The starting design is a 117-residue nanobody (VHH) modelled against a transcription termination factor from Zymobacter.

Target sequence: MKIKMMLGSIVLATTSLMTISAQAAVATTPEQAVQGYFSTLERGDENGFFELMKMPEAMNKLPAQQQTEAKHQVFAGMQGAVKQEGGLKSLEVSKAQAGQDSAHMIVHYKAVTNSGQTHEEDVPVVKVGTYWKVGQ

Starting design: EVQLVESGGGLVQTGGSLRLSCTASGSIFDFFYMGWYRQVPGTQYELVAGIFSGGTTVYEDSVKGRFTISRDNAKNTLYLQMNSLKPEDTGMYYCAGFDFRSFRLSWGQGTQVTVSS

Modelled complex:
Amino acid sequence: MKIKMMLGSIVLATTSLMTISAQAAVATTPEQAVQGYFSTLERGDENGFFELMKMPEAMNKLPAQQQTEAKHQVFAGMQGAVKQEGGLKSLEVSKAQAGQDSAHMIVHYKAVTNSGQTHEEDVPVVKVGTYWKVGQ
Amino acid sequence: EVQLVESGGGLVQTGGSLRLSCTASGSIFDFFYMGWYRQVPGTQYELVAGIFSGGTTVYEDSVKGRFTISRDNAKNTLYLQMNSLKPEDTGMYYCAGFDFRSFRLSWGQGTQVTVSS
Repeated sequence: MKIKMMLGSIVLATTSLMTISAQAAVATTPEQAVQGYFSTLERGDENGFFELMKMPEAMNKLPAQQQTEAKHQVFAGMQGAVKQEGGLKSLEVSKAQAGQDSAHMIVHYKAVTNSGQTHEEDVPVVKVGTYWKVGQ
Repeated sequence: EVQLVESGGGLVQTGGSLRLSCTASGSIFDFFYMGWYRQVPGTQYELVAGIFSGGTTVYEDSVKGRFTISRDNAKNTLYLQMNSLKPEDTGMYYCAGFDFRSFRLSWGQGTQVTVSS
């Protein structure tokens, strides 16, 4: 068992007052991937955010340190964009629709920010192993 | 829906230079990643150079030191400066951008680069 452990002691749930997750975010449904994308962004979980995304192939060509820096810059930019509109007011995530095959689906979301702006998109979601990620 | 339009391709002799431009249309947007791709005749598309929103760049090995990618976010324009061109650089060059909201790669129509001996 690695791990990371793992962060804390093995204390069961008694230290569960810590709400910051050290574990990767995962999505077992396409809808959860889109929901998790917004929730990780809202709570500042950068690692969880990128665990829910299938990144462009160009990212794999960067050295690991540059990948980390690029991800940090992206996450900070995304948080800033949402904050510029006052934060997320509501999110509706529709049931996934079939894409090219059972491993490629489309999820519609409607996000409203506190500035009153509405953002609606159909986003691709792809199955990677047993989990779903936002991306192609 | 964002449109990408490339320009700056053409015919040039070996050793010459070209500068490609890719301008995004539509409302203000913020791409996580933009890149230049080329289609080598008879093969699939290959990445030439990419740039992430924070300025980090990536280059295909055969163009390192000869090509420079840059981005002007205020003008919604991506550039590729191509120096010391070789016949092997001949191909159709496409601009692509990865949009944070749709999580899709948007592609331009392409601009032809032809390098003669």

Numbering runs sequentially along each chain, without an antibody scheme. The binder's CDR1 and CDR2 lie against a mostly helical stretch of the target, from Met55 to Val74, joined by framework residue Leu47. CDR3 reaches the target's Tyr37 and Met78 and the strands carrying Tyr109, Val123 and Val134, and makes backbone hydrogen bonds to Tyr37, Tyr109 and Gln136. Each effect rests on an assessment of a predicted interface, so structures and outcomes alike are computed, not measured.

The first mutation is phenylalanine 52 to lysine, in CDR2, and predicted binding worsens. Phe52 rests on the target's Ala58, Met59, Leu62 and Ala70, whereas the lysine variant has no reliable placement. A charged side chain probably suits this nonpolar patch poorly. The starting design remains the working design, the best so far and the base for each new variant.

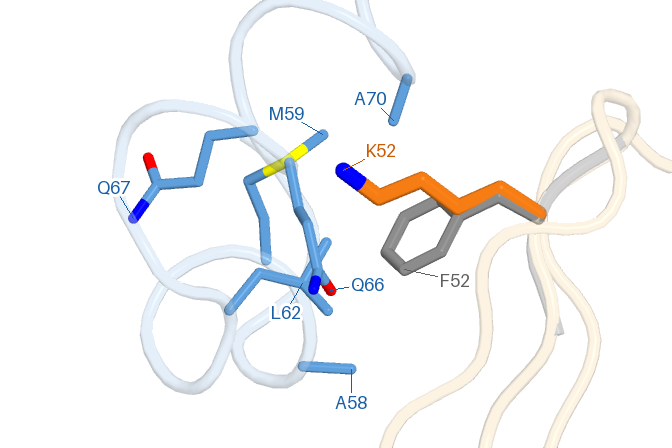
Phenylalanine 52 to lysine, overlaid on the earlier pose near the target's Ala58, Met59, Leu62 and Ala70, with the old side chain gray, the new one orange and target residues blue. Each close-up shows one of several predicted models, with close polar atoms joined by dashes; some don't hold up in repeat predictions, and the text doesn't count them.

As a result of changing tyrosine 33 to alanine, in CDR1, predicted affinity decreases. Tyr33 touches the target's Ala58, and without its ring the binder's position becomes uncertain. A methyl group may be too short to fill that space, so Tyr33 stays.

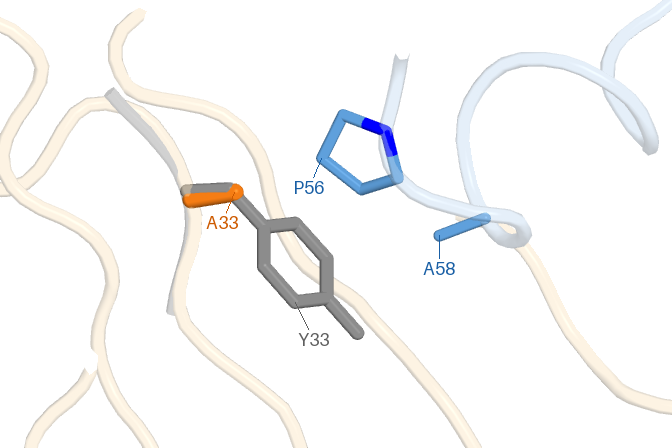
Tyrosine 33 to alanine, beside the target's Pro56 and Ala58.

The serine 53 to valine variant, in CDR2, is predicted to bind far more avidly than the working design. Ser53 only grazes the target's Val74, while valine sits against both Gln73 and Val74. The binder's Thr56 also gains Ala70, although its Phe32 loses Met59. Replacing a small polar group with a branched hydrocarbon probably fills a gap against the helix. Val53 is carried forward.

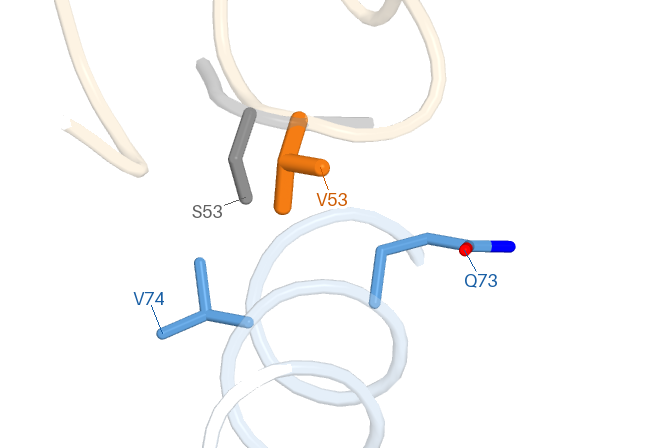
Serine 53 to valine, with the target's Gln73 and Val74.

Changing phenylalanine 52 to tyrosine renders the binder less potent in the prediction. The added hydroxyl hydrogen-bonds to the backbone of the target's Ala58, and the ring keeps Ala58 and Leu62 but leaves Met59 and Ala70. The binder's Tyr33, Leu47 and Thr56 lose Pro56, Lys61 and Ala70, respectively. The hydrogen bond apparently fails to repay the disturbed packing, and Phe52 is retained.

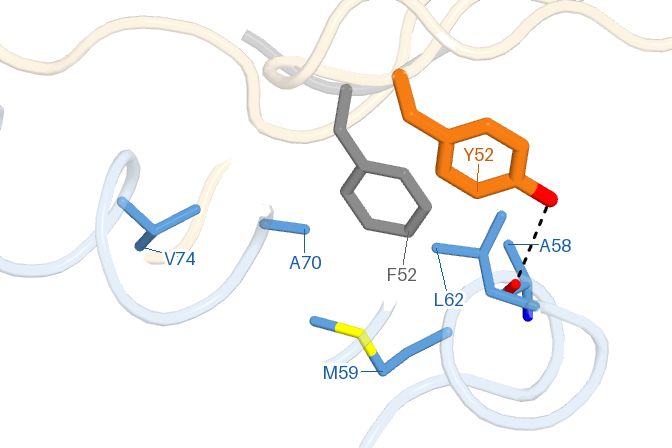
Phenylalanine 52 to tyrosine, among the target's Ala58, Met59, Leu62, Ala70 and Val74.

Tyrosine 33 to tryptophan is predicted to be strongly affinity-reducing. In the working design, Tyr33 lies on the target's Pro56 and Ala58, but tryptophan yields no dependable arrangement of the complex. Together with the alanine result, this suggests a space suited to tyrosine's size and shape. Tyr33 is kept.

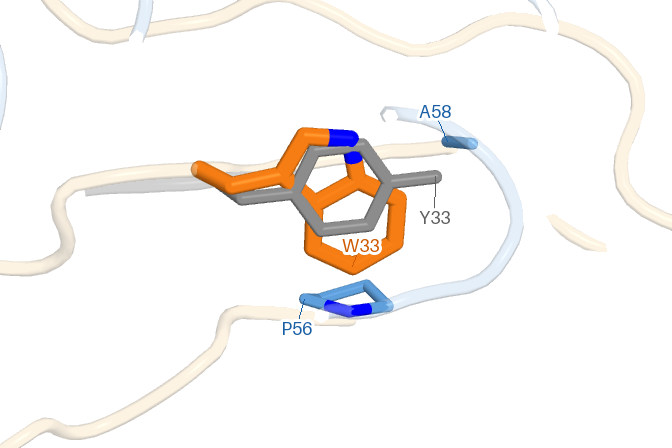
Tyrosine 33 to tryptophan, next to the target's Pro56 and Ala58.

With threonine 56 to isoleucine, in CDR2, predicted binding improves. Thr56 contacts the target's Leu62 and Ala70, and isoleucine keeps both while adding Glu69. Like threonine, it branches next to the backbone, so it may hold a similar orientation while offering more nonpolar surface. Ile56 joins the working design.

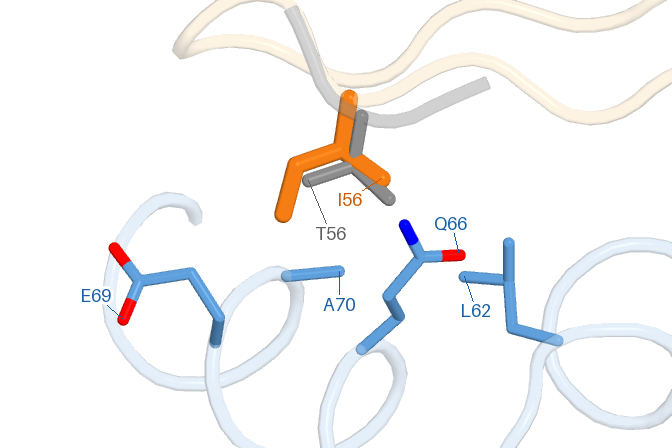
Threonine 56 to isoleucine, with the target's Leu62, Gln66, Glu69 and Ala70.

Following the mutation of valine 58 to alanine, at the end of CDR2, computed affinity increases. Valine touches the target's Lys61 and Leu62, whereas alanine touches Leu62 and the target's own Ala58. The binder's Leu47 gains Glu57, and its Glu60 forms a salt bridge with Lys61. The smaller side chain may let this edge settle closer and free the lysine to pair. The mutation is kept.

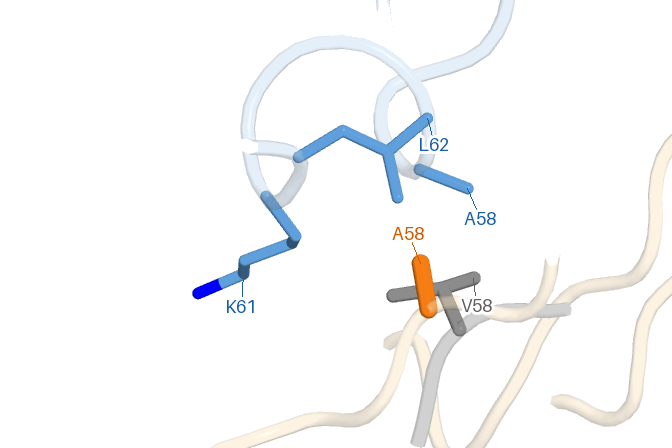
Binder valine 58 to alanine, facing the target's Ala58, Lys61 and Leu62.

The phenylalanine 32 to lysine variant, in CDR1, is expected to bind far less avidly than the working design. Phe32 now covers the target's Val74, Gly77 and Met78, and with lysine the binder has no convincing docked position. Glycine leaves a flat spot on a helix that a ring can lie over, and a flexible, charged chain is probably a poor substitute. Phe32 stays.

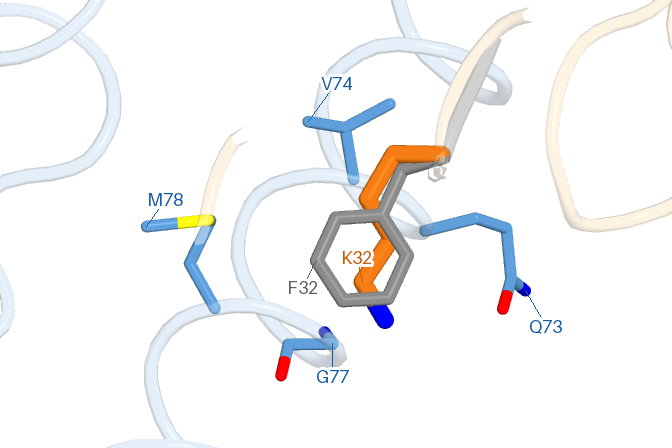
Phenylalanine 32 to lysine, overlaid on the earlier pose by the target's Gln73, Val74, Gly77 and Met78.

Mutating isoleucine 56 to leucine makes the binder a less potent partner, as modelled. Leucine keeps the target's Glu69 and Ala70 but trades Leu62 for Gln66. Since the two side chains are isomers, the difference likely lies in where they branch, with isoleucine better placed to reach Leu62. Ile56 is retained.

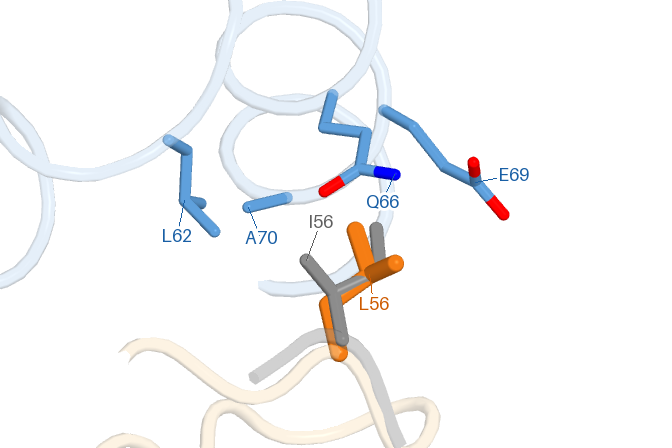
Isoleucine 56 to leucine, with the target's Leu62, Gln66, Glu69 and Ala70.

Phenylalanine 103 to leucine, in CDR3, is computed to be roughly affinity-neutral. Leucine preserves the ring's contacts with the target's Tyr37, Val123, Pro124 and Val134 but loses Met53. The binder's Arg104 picks up Gln136, and the backbone of its Leu105 hydrogen-bonds to the same residue. This pocket seems to accept either hydrophobic side chain. With no clear gain, Phe103 stays.

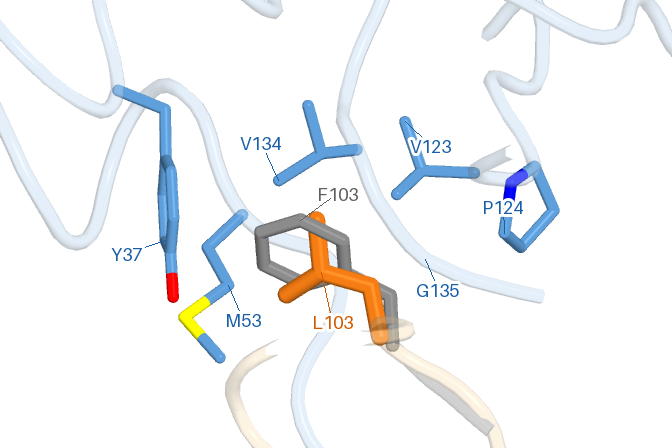
Phenylalanine 103 to leucine, among the target's Tyr37, Met53, Val123, Pro124, Val134 and Gly135.

Next is arginine 101 to methionine, also in CDR3, and modelled binding improves. Arg101 holds the target's Tyr109 only through a backbone hydrogen bond. Methionine keeps that bond and nestles against Phe38, Tyr109 and His119, while the binder's Phe52 gains Met55. A flexible, uncharged, sulfur-containing chain plausibly fits these rings better than arginine does. Met101 is carried forward.

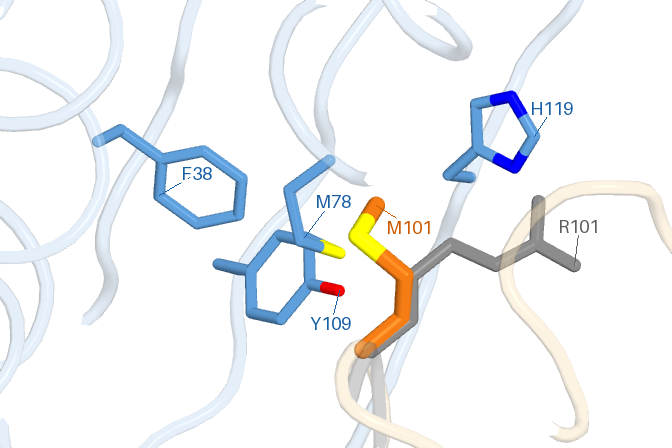
Arginine 101 to methionine, with the target's Phe38, Met78, Tyr109 and His119.

When phenylalanine 103 to leucine is repeated with Met101 present, predicted affinity holds about level. Leucine keeps the target's Tyr37, Val123 and Val134 but gives up Met53, Pro124 and Gly135. The binder's Arg104 takes over Pro124, and its Leu105 again makes a backbone hydrogen bond to Gln136, which may offset the losses. The working design is unchanged.

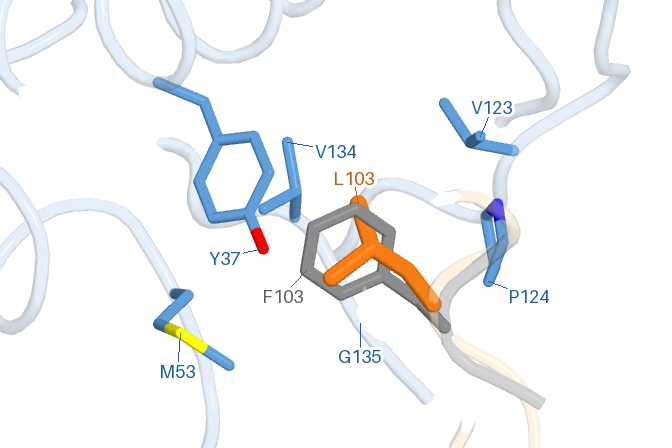
Phenylalanine 103 to leucine in the Met101 design, near the target's Tyr37, Met53, Val123, Pro124, Val134 and Gly135.

The phenylalanine 29 to serine variant, in CDR1, is predicted to bind less avidly than the working design. Neither side chain makes lasting contact with the target, yet the binder's Phe52 loses Met55 and its Ile56 loses Gln66. Direct contacts do not explain this, though Phe29 may help shape its loop. It is left in place.

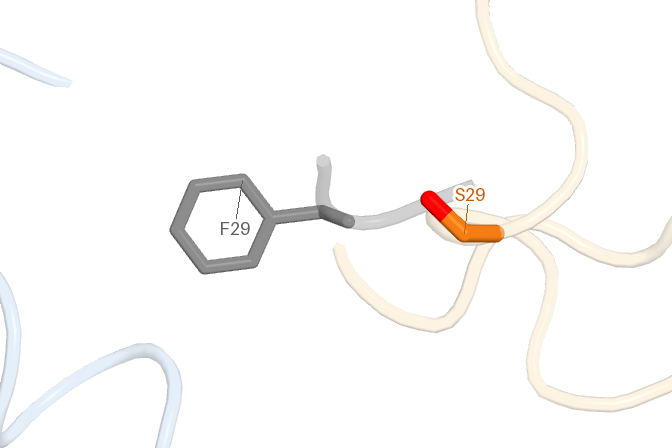
Phenylalanine 29 to serine, with the old binder overlaid on the new pose and no target residue close enough to draw.

Changing phenylalanine 100 to tryptophan, in CDR3, renders the binder far less potent by prediction. Phe100 sits among the target's Met53, Met55, Val74 and Met78, and of these tryptophan keeps only Met78, although the backbone hydrogen bond to Tyr37 survives. The binder's Arg104 gains Pro124, but its Phe52, Ile56 and Met101 lose Met55, Gln66 and Phe38, respectively. The larger ring probably cannot seat in this pocket and displaces its neighbours. Phe100 stays.

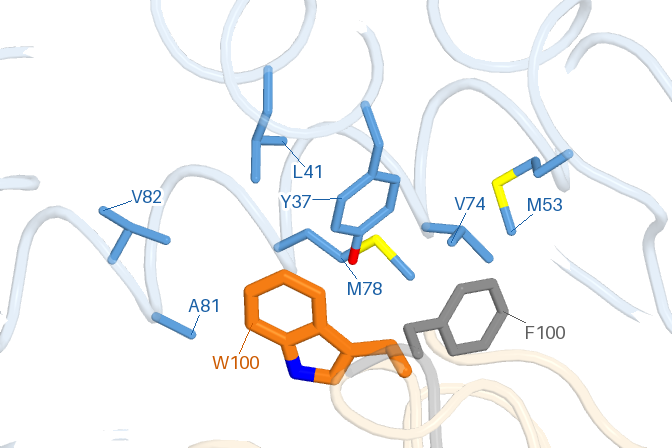
Phenylalanine 100 to tryptophan, surrounded by the target's Tyr37, Met53, Val74 and Met78.

Phenylalanine 29 to tyrosine is modelled as affinity-reducing. This position again has no persistent target contact, and the binder's Phe52 again loses Met55. Since keeping a ring is not enough, an indirect need for a fully nonpolar one is possible, but the contacts leave the cause open. Phe29 is retained.

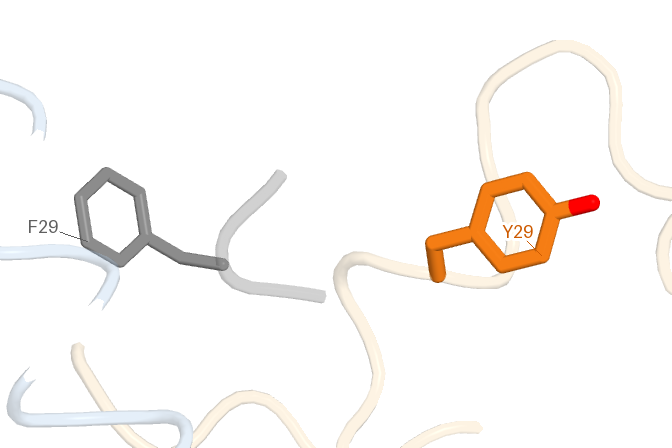
Phenylalanine 29 to tyrosine, with the old binder overlaid on the new pose and no target residue near enough to show.

The best design overall combines serine 53 to valine, threonine 56 to isoleucine, valine 58 to alanine and arginine 101 to methionine. Its interface is modelled with confidence, and it is predicted to bind far better than the starting design.

Final design: EVQLVESGGGLVQTGGSLRLSCTASGSIFDFFYMGWYRQVPGTQYELVAGIFVGGITAYEDSVKGRFTISRDNAKNTLYLQMNSLKPEDTGMYYCAGFDFMSFRLSWGQGTQVTVSS

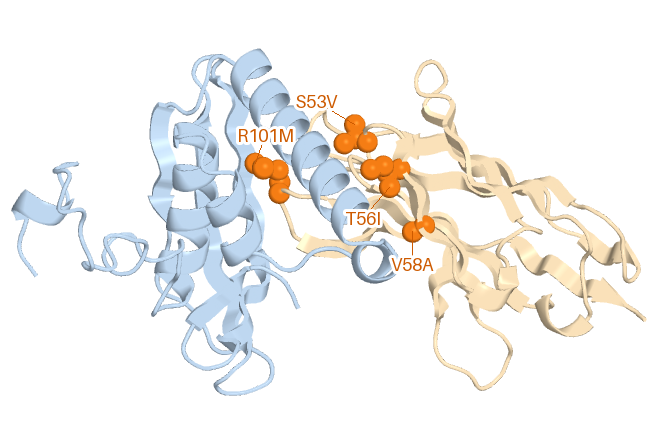
The whole final complex, with the target pale blue, the binder pale orange and the side chains that differ from the start as orange spheres.

For this target, the predictions favor closely fitted nonpolar side chains. Along the helical face, they favor binder Phe32 over the target's Gly77 and Met78, Tyr33 on Pro56 and Ala58, and Phe52 on the patch around Met59 and Leu62. Beside these, binder positions 53 and 56 do best with the branched valine and isoleucine, and position 58 with a small alanine. In CDR3, they favor Phe100 in the methionine-rich pocket, Met101 against the target's aromatic rings, and either phenylalanine or leucine at 103, with backbone hydrogen bonds to the target's Tyr37 and Tyr109.

The predictions argue against lysine at binder positions 32 and 52, an added hydroxyl at 52, tryptophan at 33 or 100, alanine at 33 and leucine at 56. They also favor preserving the binder's Phe29, even though it sits away from the target.